The target was L-dopachrome isomerase from Pusillibacter faecalis: MPHIQVNATCPIDREQEQQLIAQIGDAISLLPGMKAEYLMIRLEDDCRLFFGGTGSCAFVEIDRFGRIPEEASQALTERLSDILERVLDISRDRMYLKYTENPYWGCHGRNF

The starting binder was an antibody Fv: VH: EVQLVESGGGLVKPGGSLKLSCAASGFDDGGYEYSWVRQTPEKRLEWVAMIVLIFDDIYYPDSVKGRFTISRDNAKNTLYLQMSSLRSEDTAMYYCARTYPYDGEEYWGQGTLVTVSS VL: DIQMTQSPASQSASLGESVTITCLASQTVNHYLAWYQQKPGKSPQLLIYAVFYKADGVPSRFSGSGSGTKFSFKISSLQAEDFVSYYCQQDKSSPYTFGGGTKLEIK

This is the structural model for those sequences.
């Protein structure tokens, strides 16, 4: 019941895709109660994102059921920024990461 | 304020069966996980069954798989552990626990003793 | 199964001292690691979950650290009530396994 969406202006090839899935999967453990087997990852490449300056940029959305401790969000921001910088060559100065706490999350025809 | 009370423990011979109960003061659906955890005489803690309510997923370690069955009765706010083909190494204090993993909320009962001896 | 090796099995210390307990996992558990306290005759109680986070009501003198395969649990400024038993547990993959425990004794 966590969901992470990466929206990047650059293309994402198959090797980069595999690296992102594996590394974001490991990173979700930084959010208490969240497991990689329940994580849904959405990767959008070649996005029409317009952000001041030049070069590739990204917008990352982190959605989870329940509360996100401040220190956990700070740790995950650092880790995801490192991952996108290494795998996609996007400067951390050209990323936004947005966190959303969700009081309702449905699965298996029921809410958590 | 959540209370869990185990019952049904006792002395049983090898090969025998017992059914443990865990009465809860509220038996919530959703993101809660319910577990049976045992503590051996040597003080080792062993997780022996879990149900993840939202998915109706049930998990057992190999040591008890096929011999133990976790189940629930929502109308009675009760969790069960049916144990069969009991062995001497199943001798332990059996606890039930309720976990809400998203915020670290966890409650344990006080346990019920199962002794498997000839 | 992921084996959890907890050390030491027992530890002596004085009031006001600090102690550190270690758990090693046989394979990575990322941050899926909890610490429990058990007083004699009582059920275990969760102290720390996801390596770092204290459960409600847990004093600030308790802390956890680590990632992957090596984890530490620290008690600063030991109080009389802290001389009990402690267990780590991984909850990355079923079966969720516990360390062998550490009994903390007053010197």
């Amino acid at each position: 019941m966590p969901h992470i969406q990466v929206n990047a202006t650059c293309p994402i090839d198959r090797e980069q895709e595999q690296q992102l899935i594996a590394q974001i999967g490991d990173a979700i453990s930084l959010l208490p109660g969240m497991k990689a087997e329940y994580l849904m990852i959405r990767l959008e490449d070649d996005c029409r994102l317009f952000f001041g300056g030049t070069g590739s940029c990204a917008f990352v959305e982190i959605d989870r059921f329940g509360r996100i401790p401040e220190e956990a969000s700070q740790a995950l921001t650092e880790r995801l920024s490192d991952i996108l910088e290494r795998v996609l060559d996007i400067s951390r100065d050209r990323m936004y990461l947005k966190y959303t706490e969700n009081p309702y999350w449905g699965c298996h025809g029921r809410n958590f | 304020e959540v209370q869990l009370v185990e019952s049904g423990g006792g002395l049983v011979k090898p090969g025998g069966s017992l059914k443990l109960s865990c009465a809860a003061s509220g038996f919530d659906d959703g993101g809660y996980e319910y577990s049976w955890v045992r503590q051996t005489p040597e003080k080792r803690l062993e997780w022996v069954a879990m149900i993840v309510l939202i998915f109706d997923d049930i998990y057992y370690p190999d040591s008890v798989k096929g011999r133990f069955t976790i189940s629930r009765d929502n109308a009675k706010n009760t969790l069960y552990l049916q144990m069969s083909s009991l062995r001497s190494e199943d001798t332990a204090m059996y606890y039930c626990a309720r976990t809400y993993p998203y915020d670290g909320e966890e409650y344990w009962g006080q346990g019920t003793l199962v002794t498997v001896s000839s | 199964d992921i084996q959890m090796t907890q050390s030491p099995a027992s530890q002596s210390a004085s009031l006001g001292e600090s102690v550190t307990i270690t758990c090693l996992a046989s394979q990575t558990v990322n941050h899926y690691l909890a610490w429990y306290q058990q007083k004699p005759g009582k059920s275990p109680q969760l102290l720390i979950y996801a390596v770092f986070y204290k459960a409600d009501g847990v004093p600030s003198r308790f802390s956890g650290s680590g990632s992957g395969t090596k984890f530490s649990f620290k008690i600063s400024s030991l109080q009389a009530e802290d001389f009990v038993s402690y267990y780590c547990q991984q909850d990355k993959s079923s079966p969720y396994t516990f360390g062998g425990g550490t009994k903390l004794e007053i010197k």

The site lay mostly on helices and loops. The light chain covered the target's stretch from S29 to K35, while heavy CDR-H3 reached a hydrophobic patch formed by M1, M34, F65 and F112. CDR-H2 lay against Y38 and the loop running from C107 to F112.

Binder residues are marked heavy or light here, and unmarked ones belong to the target. Numbering is sequential along each chain. The structures, and the calls on whether a mutation strengthened, weakened or preserved binding, all came from computation rather than measurement. Each variant was built on and compared with the working design, meaning the best so far.

Against the target, the heavy D56Q + light Y96L form was predicted to perform far worse than the starting design. Heavy D56 in CDR-H2 had formed a salt bridge with R110, and light Y96 in CDR-L3 had hydrogen-bonded to K35. Glutamine lacks the charge and leucine the hydroxyl, so either loss could have mattered, but the variant could not be placed reliably on the target.

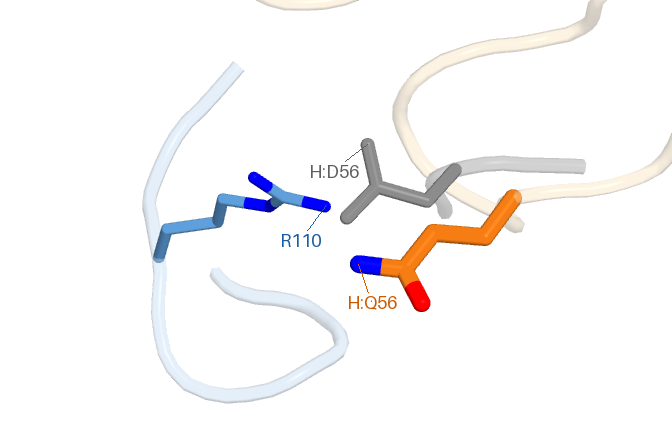
Heavy D56Q beside the target's R110, with the old side chain in gray, the new one in orange and the target in blue. Here and below, any dashes link polar atoms that lie close in one sampled model; the description keeps to bonds found in a majority of the models.

For heavy L53P + heavy Y100R, the computed verdict was an impaired binder. Heavy L53 in CDR-H2 had only grazed R110, while heavy Y100 in CDR-H3 had rested against F65. Neither replacement kept a steady contact, and heavy Y102 lost F112. Proline may have distorted its loop, or arginine may have suited the hydrophobic patch poorly.

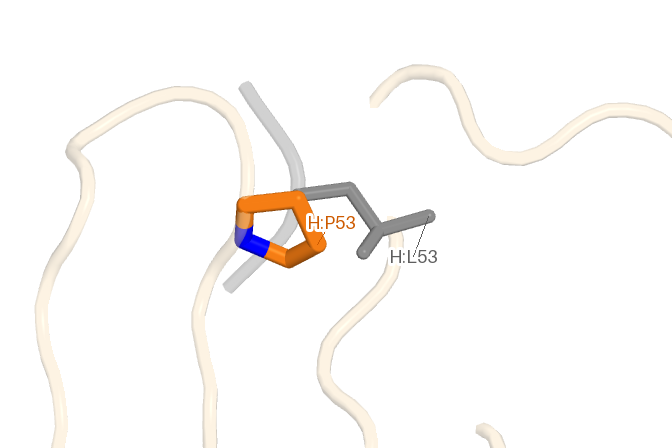
Heavy L53P, with no target residue near enough to be drawn.

With heavy P101G + light Y32D, the target was expected to be held far more weakly. Heavy P101 in CDR-H3 had merely brushed P32 and G33, but light Y32 in CDR-L1 had lain across S29, M34 and K35, hydrogen-bonding to the M34 backbone. No dependable pose emerged, and both the missing ring and a floppier CDR-H3 were plausible causes.

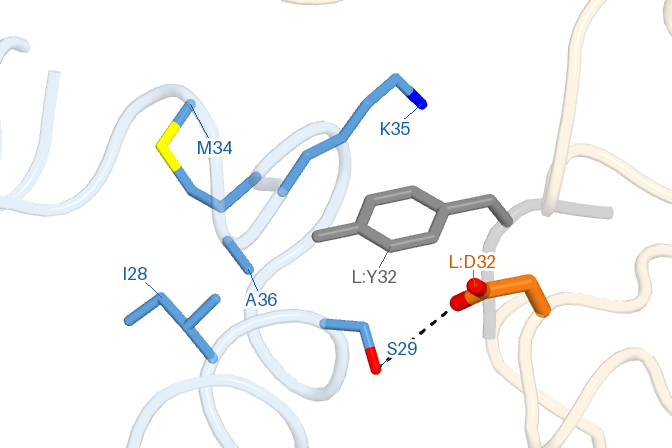
Light Y32D among the target's I28, S29, M34, K35 and A36.

The light Y53V + light Y96R form was modelled as performing far worse than the working design. Light Y53 in CDR-L2 had covered P32, E71 and A72, a long reach for valine. Arginine, meanwhile, put a positive charge where light Y96 had bonded to the positive K35. The complex was too uncertain to confirm either explanation.

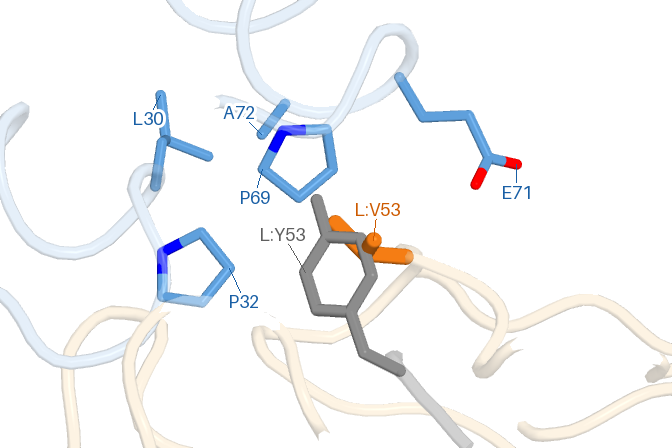
Light Y53V near the target's L30, P32, P69, E71 and A72.

On light Y32K alone, the predicted verdict was weaker binding. There was no trustworthy pose to inspect, but lysine cannot reproduce the flat ring that had spanned S29, M34 and K35. Together with the aspartate variant, this suggested that the position preferred tyrosine to a charge of either sign.

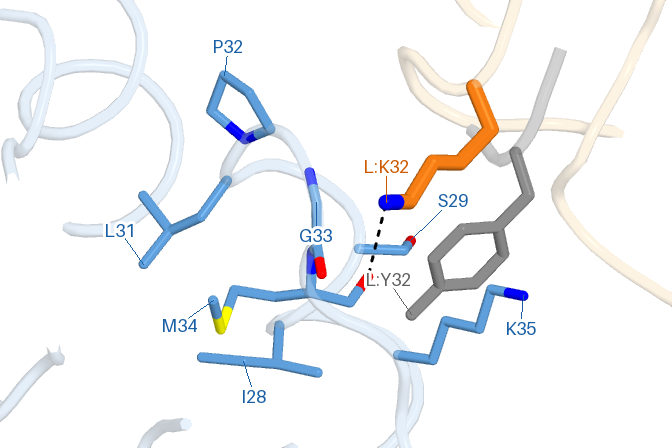
Light Y32K with the target's I28, S29 and L31 through K35.

Had heavy Y102F + light N30Y been adopted, the predicted grip would have stayed about the same. In CDR-H3, phenylalanine kept the tyrosine's contacts with M1, M34, F65 and F112 but dropped G33. In CDR-L1, light Y30 turned a glancing contact with D26 into packing and a hydrogen bond, while heavy Y100 slipped off F65. The pair was not kept.

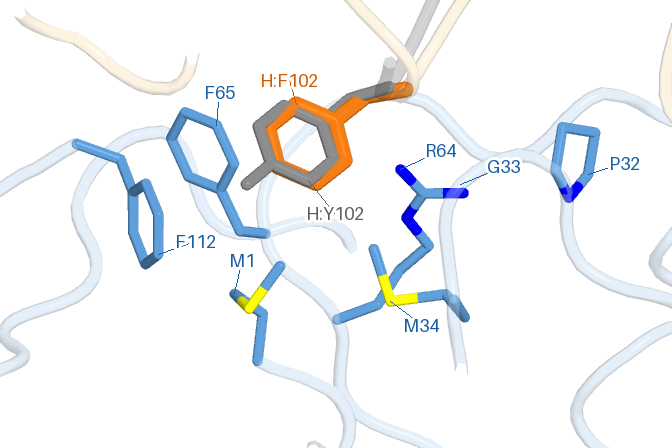
Heavy Y102F amid target residues including M1, G33, M34, F65 and F112.

Heavy G30E was predicted to perform on a par with the working design. This CDR-H1 glycine had skimmed N111 and F112, whereas glutamate leaned against R110. Heavy D56 lost its salt bridge to that same arginine, so one contact may have offset the other. The starting sequence stayed in place.

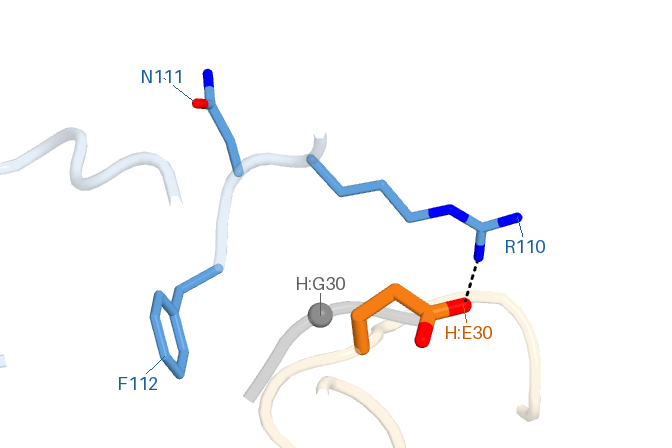
Heavy G30E next to the target's R110, N111 and F112.

For heavy G30L + heavy F55L, the computed verdict was an improved binder, and it became the working design. Heavy L30 packed against C107, H108 and F112, where glycine had offered almost nothing. In CDR-H2, heavy F55 had touched Y38, C107 and H108, and its replacement sat against E37 and Y38.

The neighbors rearranged too. Heavy E33 gained a hydrogen bond to Y38, and heavy I54 traded R110 for M1 and Y38, while the heavy D56 salt bridge and the heavy Y100 packing against F65 disappeared. Broader hydrophobic coverage probably outweighed those losses, though neither leucine could be credited alone.

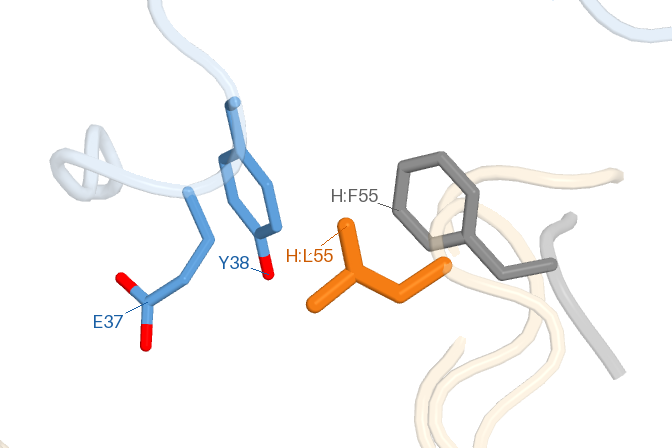
Heavy F55L by the target's E37 and Y38, with the old binder laid onto the new pose.

With heavy I54L, the target was expected to be held about as tightly. Like isoleucine, leucine at this CDR-H2 position touched M1, Y38, C107 and F112. It added a backbone hydrogen bond to H108, while light D91 in CDR-L3 lost a salt bridge to K35. Either aliphatic shape seemed to fit, and isoleucine stayed.

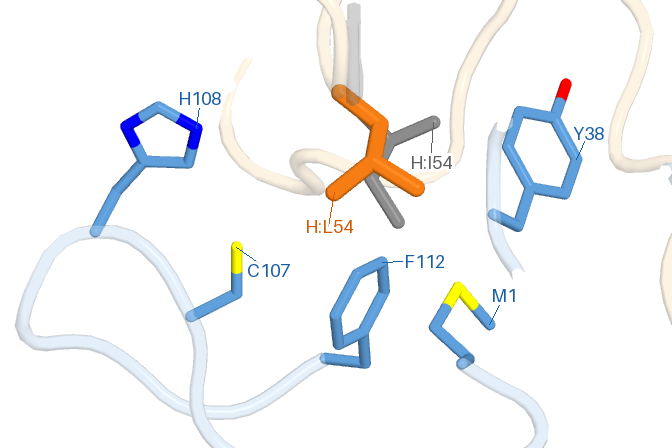
Heavy I54L among the target's M1, Y38, C107, H108 and F112.

Light N30Y by itself came out level with the working design in predicted binding. Asparagine had only grazed D26 and S29, and tyrosine again packed against D26 and hydrogen-bonded to it. The salt bridge from light D91 to K35 was lost, perhaps cancelling the gain, and the mutation was left behind.

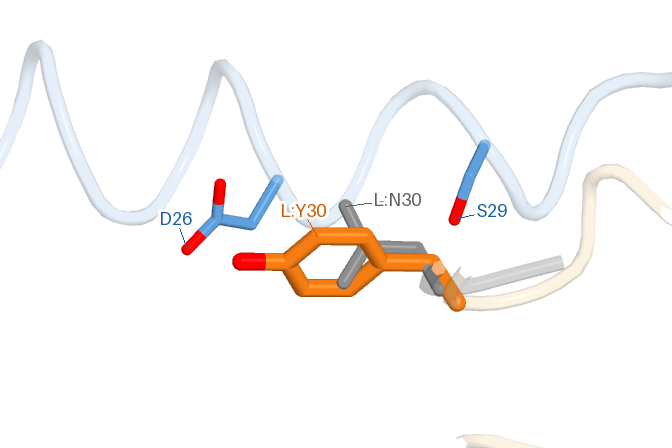
Light N30Y beside the target's D26 and S29.

The verdict on heavy I54H + light Y96L was a predicted loss of binding. Histidine kept Y38 and F112 and made a backbone hydrogen bond to H108, but gave up M1 and C107. Light L96 made no lasting contact in place of the bond to K35. Either the more polar ring on a greasy surface or the missing hydroxyl could have been responsible.

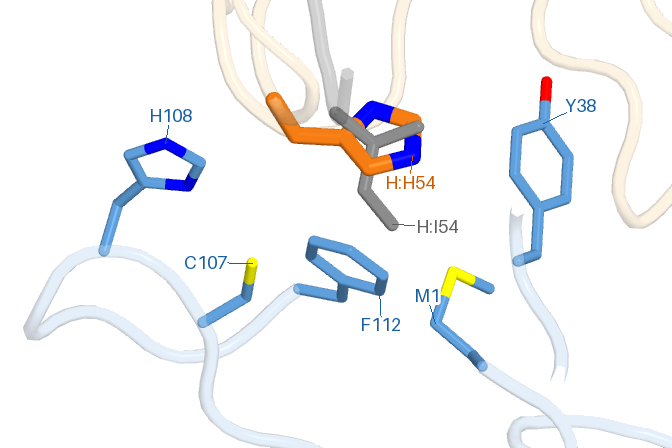
Heavy I54H with the target's M1, Y38, C107, H108 and F112.

Had heavy L30S + light K92A been adopted, the modelled hold would have weakened. Serine only brushed F112, where leucine had covered C107, H108 and F112, and alanine in CDR-L3 gave up a faint contact with E37. Heavy E33 and heavy I54 both lost Y38, and the latter lost M1, although light Y53 gained contacts. The missing leucine looked the likelier cause, but it was not tested alone.

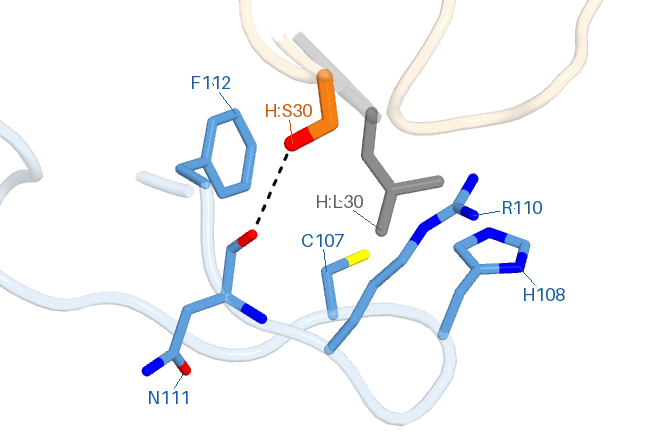
Heavy L30S facing the target's C107, H108, R110, N111 and F112.

The heavy P101Q + light Y53W form was predicted to perform worse than the working design. Glutamine, like proline, hardly reached the target. Tryptophan kept the tyrosine's contacts with P32 and P69 and added A72, while heavy L30 lost C107. These small shifts did not clearly explain the decline.

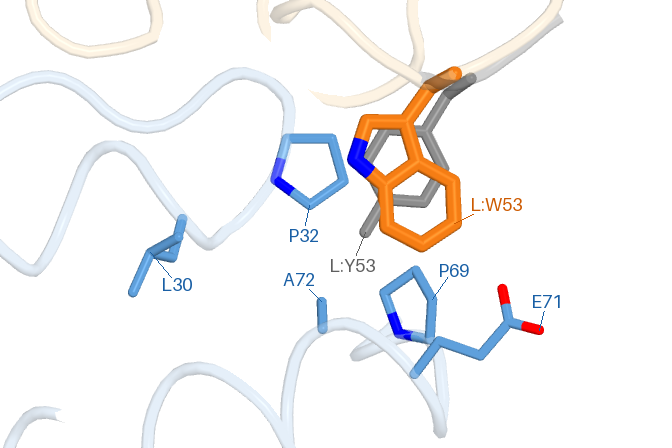
Light Y53W near the target's L30, P32, P69, E71 and A72.

For light H31G, the computed verdict was a poorer binder. This CDR-L1 histidine had hydrogen-bonded to S29 and nestled against the target's S29 and L30, whereas glycine scarcely reached S29. Farther away, heavy I54 lost Y38, heavy L55 lost E37 and light D91 lost its salt bridge. The histidine may therefore have helped to seat both chains.

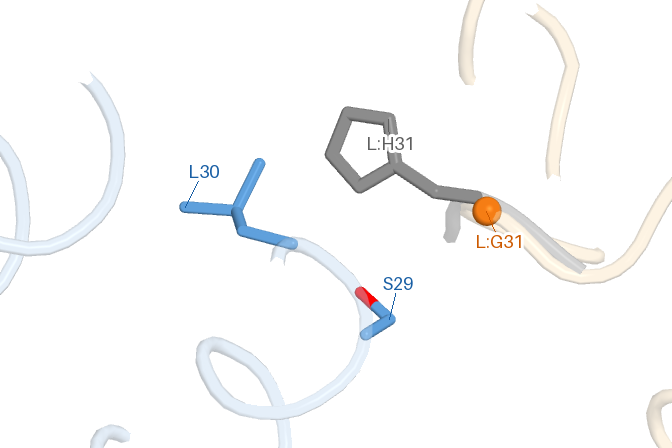
Light H31G beside the target's S29 and L30.

With heavy Y102F alone, the target was expected to be held more tightly, and the mutation was carried forward. The ring kept M1, M34 and F112 and exchanged Y38 for F65, while the backbone hydrogen bond to R64 survived. Shedding the hydroxyl plausibly suited this hydrophobic patch, even though heavy I54 lost C107 and light D91 lost its salt bridge. The earlier pairing with light N30Y had been neutral, so the benefit apparently depended on the surrounding sequence.

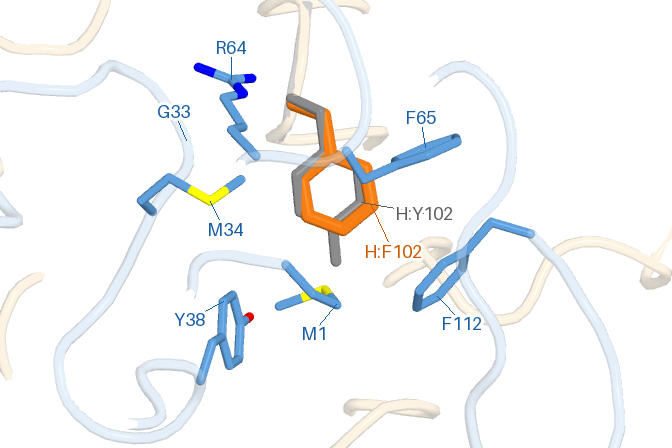
Heavy Y102F amid the target's M1, G33, M34, Y38, R64, F65 and F112.

Light S94R was predicted to outperform the working design, and it was kept. Serine at this CDR-L3 position had made no consistent contact, but the long, positive arginine formed a salt bridge with E37. The bridge between light D91 and K35 also returned. Matching two nearby target charges with their opposites probably accounted for the gain.

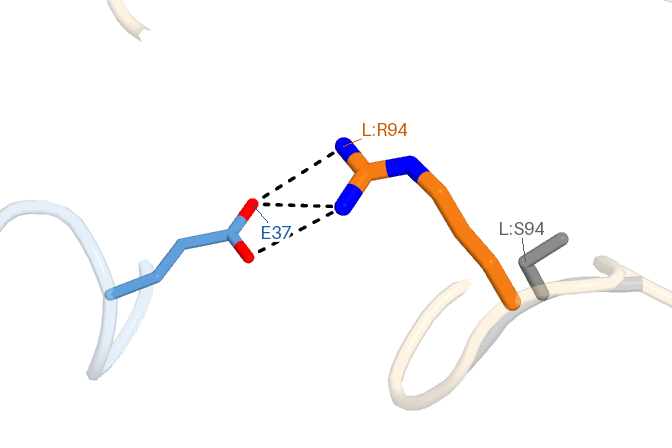
Light S94R with the target's E37.

On heavy Y100E, the computed verdict was impaired binding. The tyrosine had by now been only grazing F65, and glutamate found no steady partner. However, heavy F102 lost M1 and M34, heavy L30 lost R110, and heavy E33 came close to the similarly charged E37, while heavy Y32 picked up M1 and F112. The earlier variant with arginine here had also disturbed heavy position 102, so heavy Y100 may have supported the shape of CDR-H3.

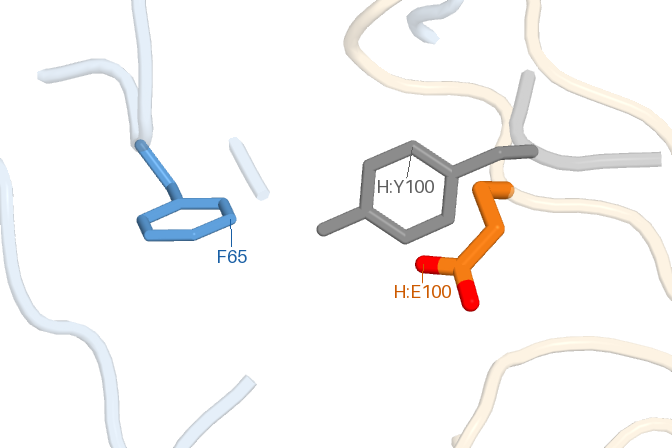
Heavy Y100E near the target's F65.

The best design overall carried heavy G30L + heavy F55L + heavy Y102F + light S94R. It had a confidently modelled interface and was predicted to bind far better than the start.

Its sequence was: VH: EVQLVESGGGLVKPGGSLKLSCAASGFDDLGYEYSWVRQTPEKRLEWVAMIVLILDDIYYPDSVKGRFTISRDNAKNTLYLQMSSLRSEDTAMYYCARTYPFDGEEYWGQGTLVTVSS VL: DIQMTQSPASQSASLGESVTITCLASQTVNHYLAWYQQKPGKSPQLLIYAVFYKADGVPSRFSGSGSGTKFSFKISSLQAEDFVSYYCQQDKSRPYTFGGGTKLEIK

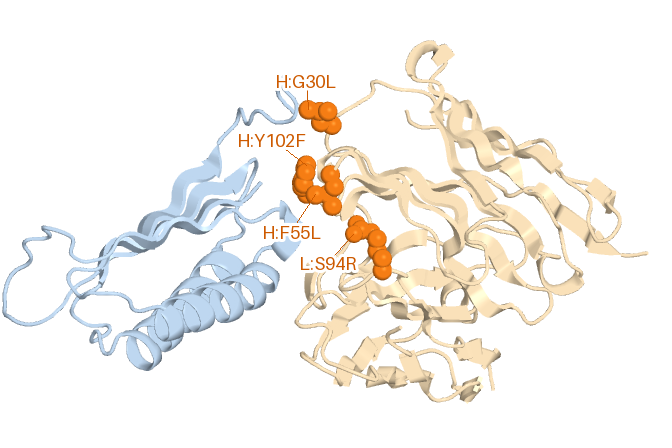
The whole final complex, with the target in pale blue, the binder in pale orange and the side chains that differ from the start as orange spheres.

On the heavy chain, the predictions favored hydrophobic side chains. They preferred phenylalanine at heavy 102 against M1, M34, F65 and F112, and accepted isoleucine or leucine at heavy 54. Leucines at heavy 30 and 55, introduced together, covered the C107 to F112 loop and the helix bearing E37 and Y38, where heavy E33 added a hydrogen bond. On the light chain, they favored hydrogen-bonding rings, light H31 and light Y32, along the stretch from S29 to K35, and complementary charges, with light D91 facing K35 and light R94 facing E37. Light Y49 and light Y53 supplied aromatic cover for P32.

The predictions argued against a charge at light 32 or heavy 100 and against removing the side chain at light 31. Variants that replaced heavy P101, light Y53 or light Y96 also fared worse, though always alongside another mutation. An extra contact, such as light Y30 against D26, brought no predicted benefit when another was lost elsewhere.